Q: The target is a bacterial nuclear transport factor 2 family protein: MTRAEQVGLAWEKAYMRGDYSSIEELLHPDYICFDHRMGMEVDFEAEKSLVKTVSQFLTLSTLKILYENDDVMVGLVFSKYKEVPPRFMASMITGHFKDGKLFRNEIVREVLDYDPAETRDWNWEDYE

The starting nanobody is: EVQLVESGGGLVQAGGSLRLSCVASGIDLSSSLMAWYRQPPGNERDWVATIFRDKTAYADSVKGRFTVSRDNAKNTLYLQMNSLEPEDTATYYCWDQWENIWGQGTLVTVSS

Folding the sequences together gives this model.
Amino acid sequence: MTRAEQVGLAWEKAYMRGDYSSIEELLHPDYICFDHRMGMEVDFEAEKSLVKTVSQFLTLSTLKILYENDDVMVGLVFSKYKEVPPRFMASMITGHFKDGKLFRNEIVREVLDYDPAETRDWNWEDYE
Amino acid sequence: EVQLVESGGGLVQAGGSLRLSCVASGIDLSSSLMAWYRQPPGNERDWVATIFRDKTAYADSVKGRFTVSRDNAKNTLYLQMNSLEPEDTATYYCWDQWENIWGQGTLVTVSS
């Protein structure tokens, strides 16, 4: 399991199981997230609080690692909000490593007008 | 057109209370993830509180003192602020995730 794959699994545990221990072990002490949709920095405590607010109302796909090296990772993940009708987002995430730890995430998020599973080889039931 | 308009800011003494309102038009607040942020003078905008459906979350600095809520009939988001401290002085903004829009802000000044 690569470092980027470990980061993706750790966030999955946080969102789907309320278990933050794995992601906490992977974060640099100076970790910060920049959310490009909001245009602002978000620290880990704020990020964790948001996850707790939404976790029971969304399903998260697996983070697909598109690129990684010792310094950076790039991944794509989808979320489904459990409404009628359901609503969907795509998130493109870049992660930057320092001293082997994740010290900066940058997230570009987009609301989707379509179900991303319809054009892919997985379905939401695989993650629910 | 989608708009968010904050109101209810003002000058209040430390220990006092204020209730902020965020009236939405062009969207239905009941189905949205909504949040309050604040920008202290000379500082960056900080997260305060989030509401989605029946769940809420708060920054540690306001937990136990602030309550976020909404009135779906009035399409209005509220922030009840109690036990105000000078450090709560800021311009307060509401934000909607789905449209990614902000209100114009309402200034809260807490005097010592």

How does it sit?

A: All structures and binding outcomes here are computed, not measured. Numbering runs sequentially along each chain, without an antibody scheme. In the binder's CDR3, Trp98 lies against target Tyr81, Arg87, Met89 and Val111, while the loop's backbone hydrogen-bonds to target Arg37. In CDR2, Phe52 meets target Val54, Phe57 and Tyr81. Framework Tyr37 and Trp102 cover target Met38 and Met40.

Q: Taking that design as the reference, is the binder with Ser31→Gln/Arg53→Glu better, worse or the same?

A: Worse, by prediction. Binder Glu53 still touches target Phe57 but loses arginine's hydrogen bond to the target's Lys82 backbone, and Gln31 stays peripheral. A negative charge near target Glu83 may be unwelcome.

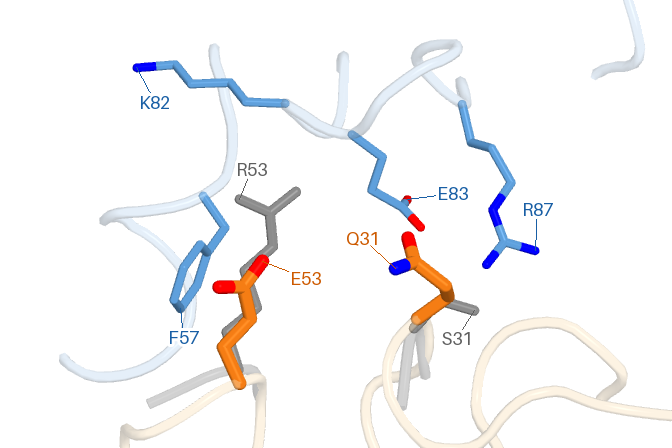
Arg53→Glu and Ser31→Gln near target Phe57, Lys82, Glu83 and Arg87, with old side chains gray, new ones orange and target residues blue. Only one of the repeated predictions is pictured each time, with dashes for its possible hydrogen bonds; the text counts only contacts that most of the models share.

Q: Is it correct that Thr50→Ile/Arg53→Ala outperforms the reference?

A: No, predicted binding is on par. Binder Ile50 settles against target Thr53, which threonine only grazes, while Ala53 gives up arginine's contacts. A gain and a loss may cancel, and neither edit is kept.

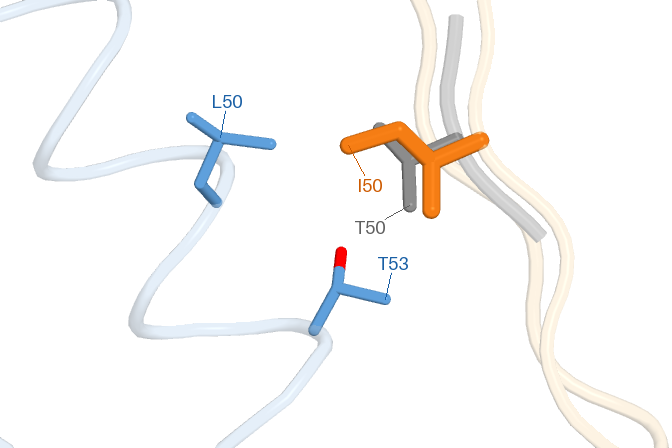
Thr50→Ile beside target Leu50 and Thr53.

Q: Is Trp95→Asn/Trp98→Ile predicted to bind more strongly?

A: No, it appears to bind far more weakly, with no reliable placement. In the reference, binder Trp95 touches target Met38 and Trp98 covers the patch around target Tyr81 and Met89. Both rings go together, so neither loss can be blamed alone.

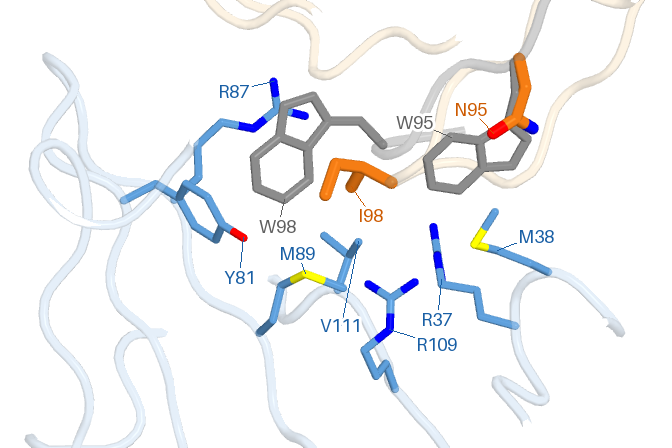
Trp98→Ile and Trp95→Asn laid onto the reference pose, near target Arg37, Met38, Tyr81 and Met89.

Q: Does Ser31→Tyr/Phe52→Gln/Lys55→Ser bind more tightly than the reference?

A: No, modelled binding is far weaker, and the candidate's position is uncertain. Binder Phe52 and Lys55 both lean on target Phe57 in the reference. Smaller polar replacements probably cover that greasy surface poorly, though Tyr31 could also contribute.

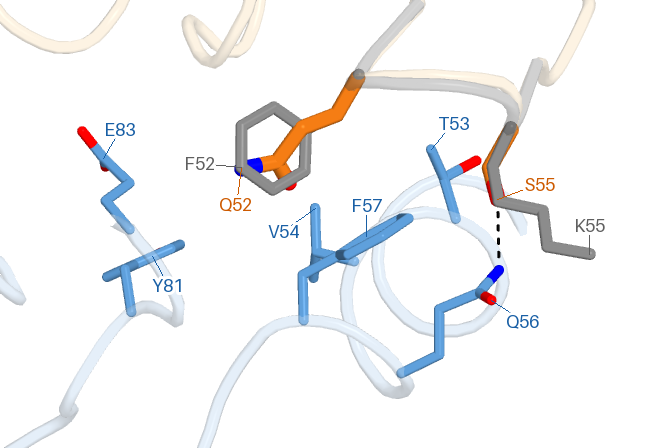
Phe52→Gln and Lys55→Ser near target Thr53, Val54, Phe57 and Tyr81.

Q: Does Asp54→Leu/Lys55→Tyr leave binding better or worse?

A: Neither; predicted binding looks about equal. The pose shifts, with binder Tyr55 lying along target Ser49, Leu50 and Thr53 and leaving lysine's contact with target Phe57. Binder Leu54 finds no lasting partner. Contacts are traded elsewhere too, and the reference stays.

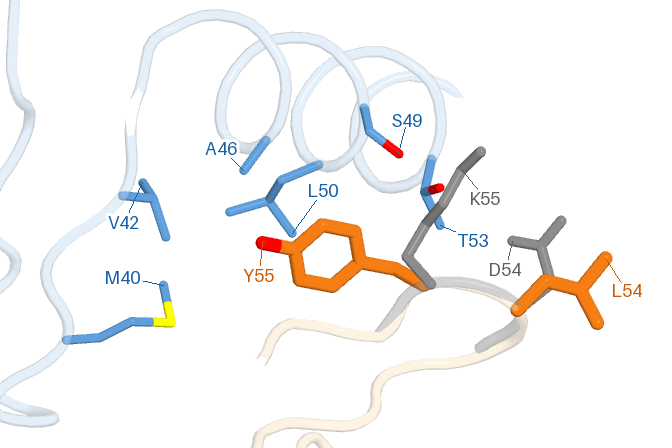
Lys55→Tyr and Asp54→Leu near target Ser49, Leu50 and Thr53, with the old binder laid onto the new pose.

Q: I only want candidates that improve binding. Does Asp54→Asn/Trp98→Tyr qualify?

A: It doesn't; predicted binding drops sharply, and no convincing pose emerges. Binder Asp54 only brushes target Phe57, so the likelier cause is that tyrosine, although aromatic, cannot replace the broader ring of Trp98.

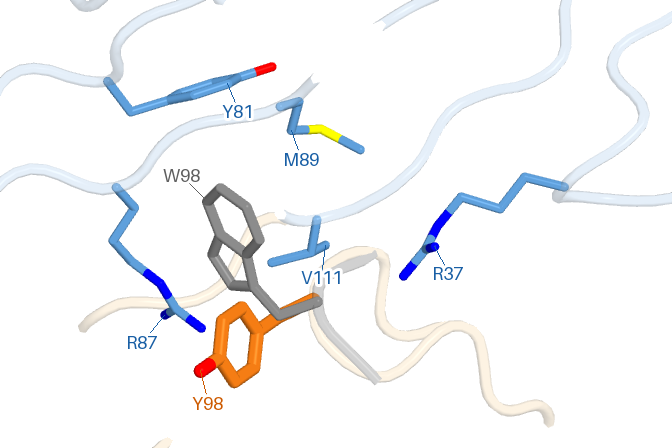
Trp98→Tyr laid onto the reference pose, among target Arg37, Tyr81, Arg87, Met89 and Val111.

Q: Is Phe52→Tyr/Asn100→Asp better, worse or the same?

A: Better, by prediction. Binder Tyr52 keeps the ring's contacts and adds a hydrogen bond to target Glu83. Binder Asp100 loses a hydrogen bond to the backbone of target Arg37 but rests a negative charge against that arginine. Either could help, and both enter the reference.

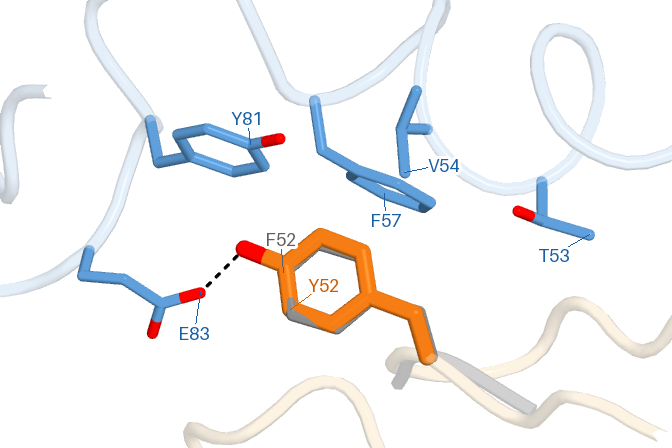
Phe52→Tyr among target Val54, Phe57, Tyr81 and Glu83.

Q: Does Asp28→Val/Leu33→Tyr/Gln97→Phe outperform this new reference?

A: No, it is predicted to underperform. Binder Phe97 trades glutamine's hydrogen bond to target Arg109 for packing against target Arg37, Met89 and Arg109. Binder Tyr33 presses on target Val54, while the binder's Val28 stays clear. The added packing evidently does not ensure a gain.

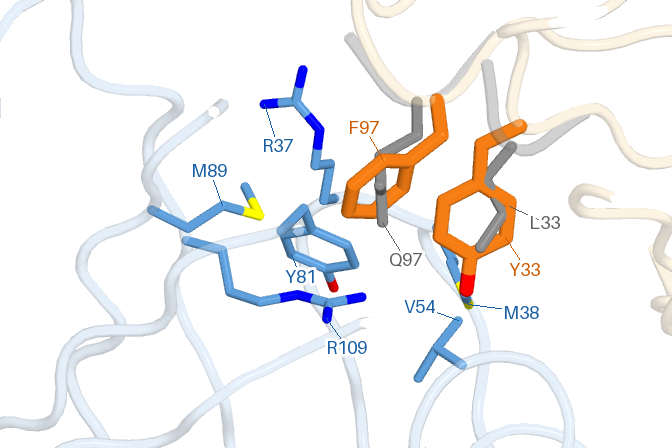
Gln97→Phe and Leu33→Tyr near target Arg37, Val54, Met89 and Arg109.

Q: Is Tyr52→Ile/Gln97→Phe/Asp100→His predicted to bind more strongly?

A: No, it appears to bind far more weakly. Binder Ile52 retains target Phe57 but loses target Val54, Tyr81 and Glu83, and the salt bridge from binder Arg53 to that glutamate disappears. Binder Phe97 again swaps a hydrogen bond for packing, and His100 meets target Arg37 without a complementary charge.

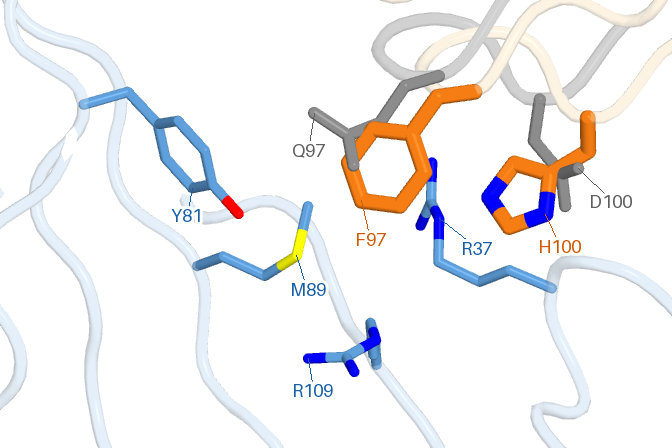
Gln97→Phe and Asp100→His near target Arg37, Met89 and Arg109.

Q: Does Asp54→Phe/Gln97→Asp/Glu99→Tyr bind more tightly?

A: No, computed binding is far weaker. Binder Asp97 gains salt bridges to target Arg37 and Arg109, binder Phe54 reaches target Phe57, and binder Tyr99 stays marginal. The binder's Trp47 and Trp95 lose some packing, but the contacts do not readily explain so large a fall.

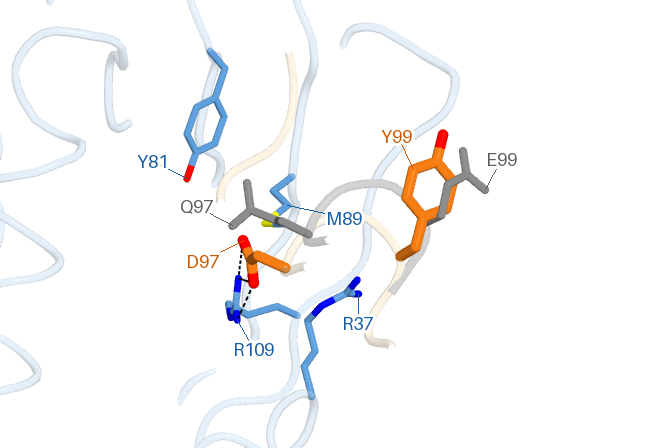
Gln97→Asp and Glu99→Tyr near target Arg37, Tyr81, Met89 and Arg109.

Q: Tell me whether Lys55→His/Trp98→Ile leaves binding better or worse.

A: Far worse in the prediction, with no dependable pose. Isoleucine probably cannot span the surface that binder Trp98 covers, although replacing Lys55, which lies on target Thr53 and Phe57, may cost something too.

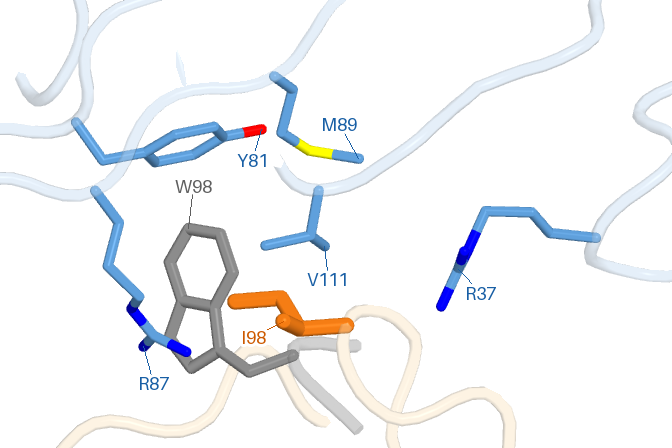
Trp98→Ile among target Arg37, Tyr81, Arg87, Met89 and Val111.

Q: Does Ser32→Pro/Gln97→Phe qualify as an improvement?

A: It doesn't; predicted binding goes down. Binder Pro32, like serine, stays off the target. Binder Phe97 lies against target Met89 and Arg109, which in this setting may not repay the lost hydrogen bond to that arginine.

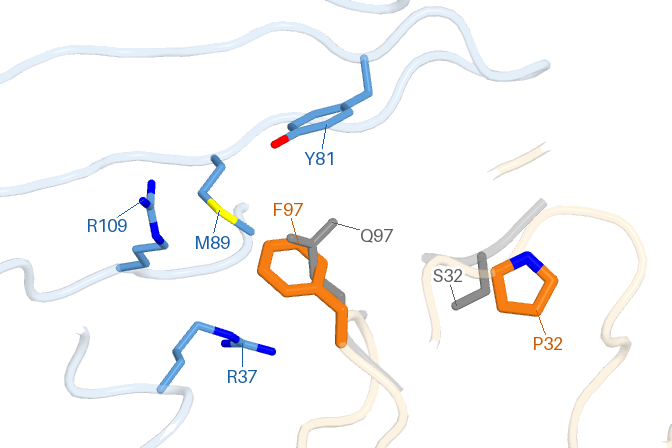
Gln97→Phe and Ser32→Pro with target Arg37, Tyr81, Met89 and Arg109.

Q: Is Ser31→Arg/Trp98→Ser better, worse or the same?

A: Far worse, as modelled, and the binder cannot be placed with confidence. Its Ser31 only skims target Glu83 in the reference, so suspicion falls mainly on the tiny serine at 98 leaving target Tyr81, Met89 and Val111 uncovered.

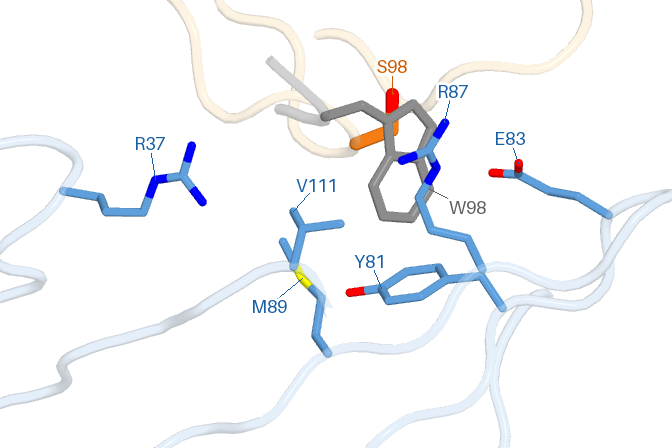
Trp98→Ser near target Tyr81, Arg87, Met89 and Val111.

Q: Is it correct that Leu33→Tyr/Trp95→Asn outperforms the reference?

A: No, it is predicted to underperform badly. The edits add bulk near target Val54 and remove a ring that rests on target Arg37 and Met38. Without a trustworthy pose, the cause stays unclear.

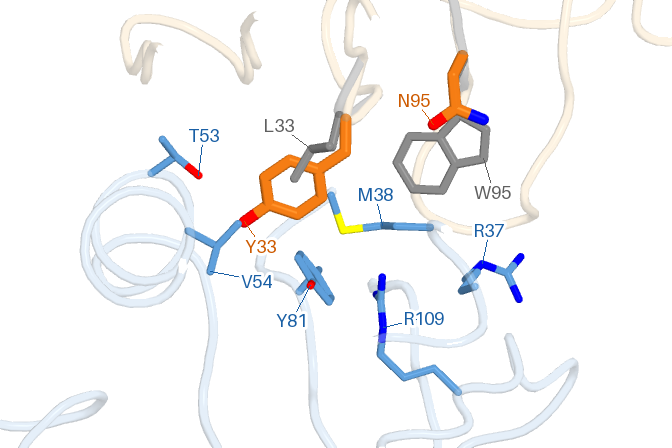
Leu33→Tyr and Trp95→Asn laid onto the reference pose, near target Arg37, Met38 and Val54.

Q: Is Tyr52→Phe/Arg53→Phe predicted to bind more strongly?

A: No, it appears far weaker and finds no settled pose. The edits remove the groups that bond to target Glu83 and the target's Lys82 backbone. Earlier designs dock with binder Phe52, even alongside Ala53, so a bulky ring at 53 may be an additional problem.

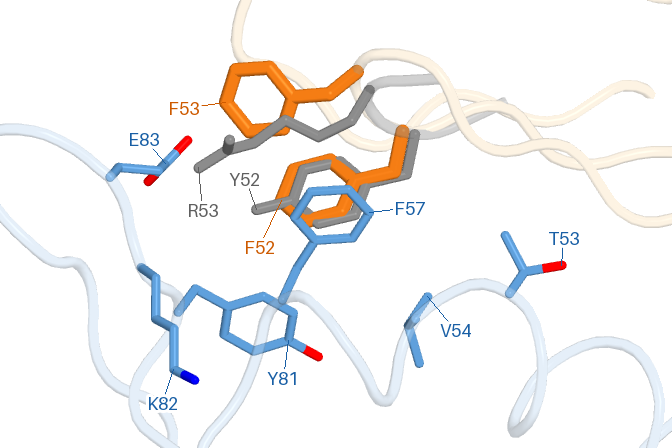
Tyr52→Phe and Arg53→Phe near target Phe57, Tyr81, Lys82 and Glu83.

Q: Does Ser31→Lys/Asp54→Val bind more tightly?

A: No, predicted binding is weaker. Binder Lys31 only grazes target Glu83 and Val84, forming no salt bridge, and binder Val54 stays as marginal as aspartate. The contacts leave this decline unexplained.

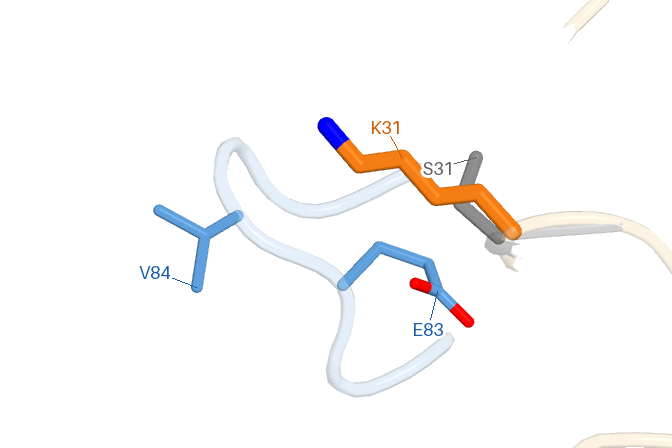
Ser31→Lys beside target Glu83 and Val84.

Q: Does Ser32→Pro/Trp95→Asn/Gln97→Phe leave binding better or worse?

A: Far better, by prediction, and all three edits join the reference. Binder Phe97 nestles against target Arg37, Met89 and Arg109. Binder Asn95 gives up tryptophan's contacts, Pro32 just reaches target Glu83, and framework Arg45 gains a hydrogen bond to the target's Met38 backbone.

The other two edits lose ground without Trp95→Asn, so it makes the difference in this combination. Perhaps shrinking residue 95 lets the ring at 97 seat properly, which would fit Asn95 faring badly in candidates lacking that ring.

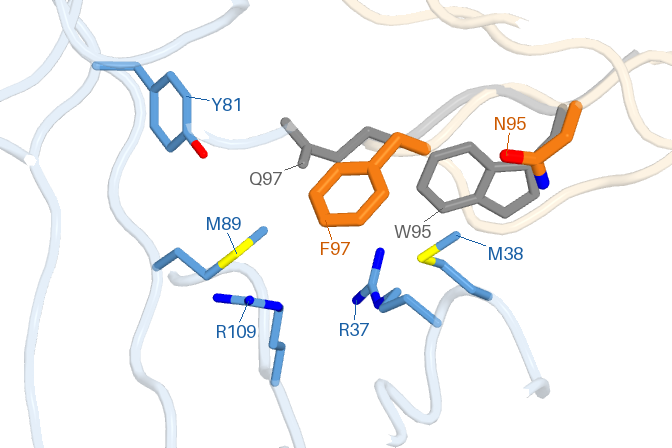
Gln97→Phe and Trp95→Asn among target Arg37, Met38, Met89 and Arg109.

Q: Does Lys55→His/Asp100→Gly qualify as an improvement on that?

A: It doesn't; expected binding falls steeply. Binder His55 keeps target Thr53 and Phe57 and hydrogen-bonds to target Gln56, but binder Gly100 nearly lets go of target Arg37. Lost charge and a floppier CDR3 are plausible causes, though the histidine is not cleared.

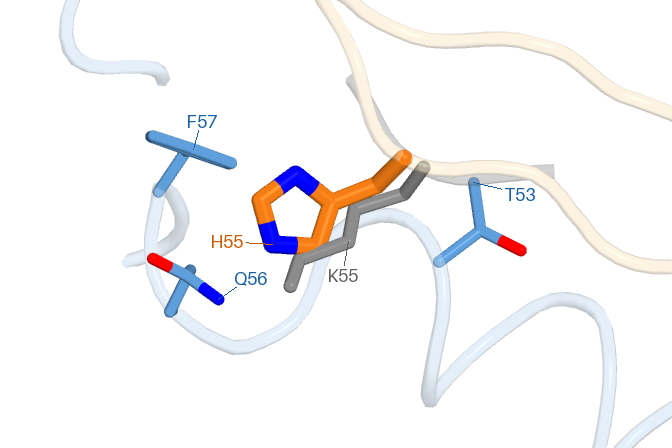
Lys55→His beside target Thr53, Gln56 and Phe57.

Q: Is Leu29→Ser/Thr56→Ala better, worse or the same?

A: Better, as computed, and both edits are kept. Binder Ser29 now skims target Glu83 and Arg87, while binder Ala56, like threonine, hardly meets target Thr53. The benefit may be indirect, since binder Ser31 gains a hydrogen bond to target Glu83, although binder Leu33 slips off target Val54.

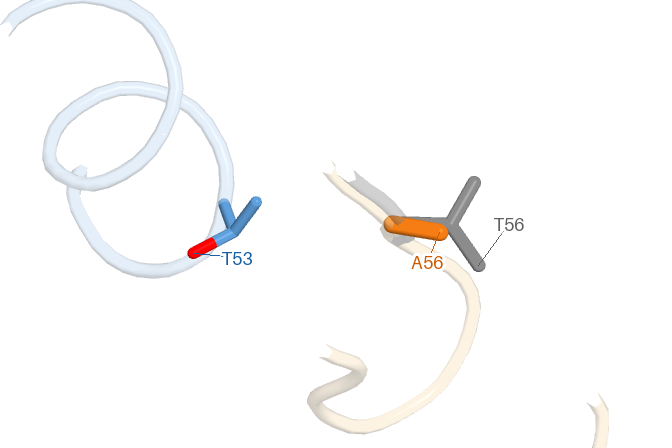
Thr56→Ala beside target Thr53.

Q: Which design comes out best overall?

A: The one carrying Leu29→Ser/Ser32→Pro/Phe52→Tyr/Thr56→Ala/Trp95→Asn/Gln97→Phe/Asn100→Asp. It has a confidently modelled interface and is predicted to bind far better than the start.

Its sequence is: EVQLVESGGGLVQAGGSLRLSCVASGIDSSSPLMAWYRQPPGNERDWVATIYRDKAAYADSVKGRFTVSRDNAKNTLYLQMNSLEPEDTATYYCNDFWEDIWGQGTLVTVSS

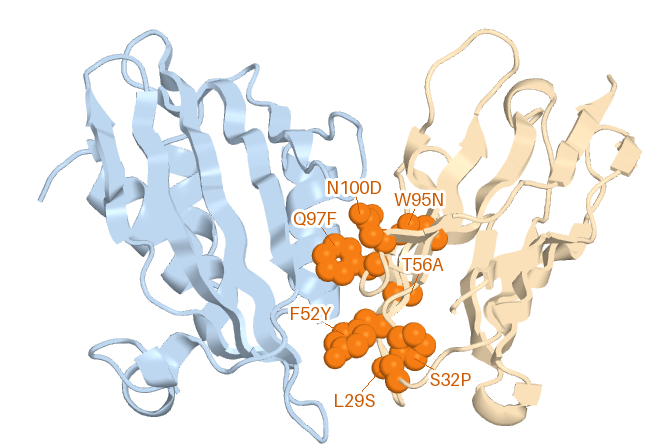
The final complex, with the target pale blue, the binder pale orange and side chains that differ from the start as orange spheres.

Q: What does this target want from a binder?

A: The predictions favor aromatic anchors edged with polar partners. Binder Trp98 covers target Tyr81, Arg87, Met89 and Val111, and every candidate replacing it fares far worse, though each carries another edit. Binder Tyr52 covers target Val54, Phe57 and Tyr81, and joins binder Ser31 and Arg53 in bonding to target Glu83. Target Arg37 is held by the CDR3 backbone and a salt bridge from binder Asp100, while framework Tyr37 and Trp47 shield target Met38 and Met40.

Phenylalanine at binder position 97 is favored only in company with Asn95 and Pro32. The predictions argue against shrinking the rings at 52 and 98, stripping away the partners of target Glu83 and Arg37, or assuming that an extra salt bridge or packing contact will help by itself.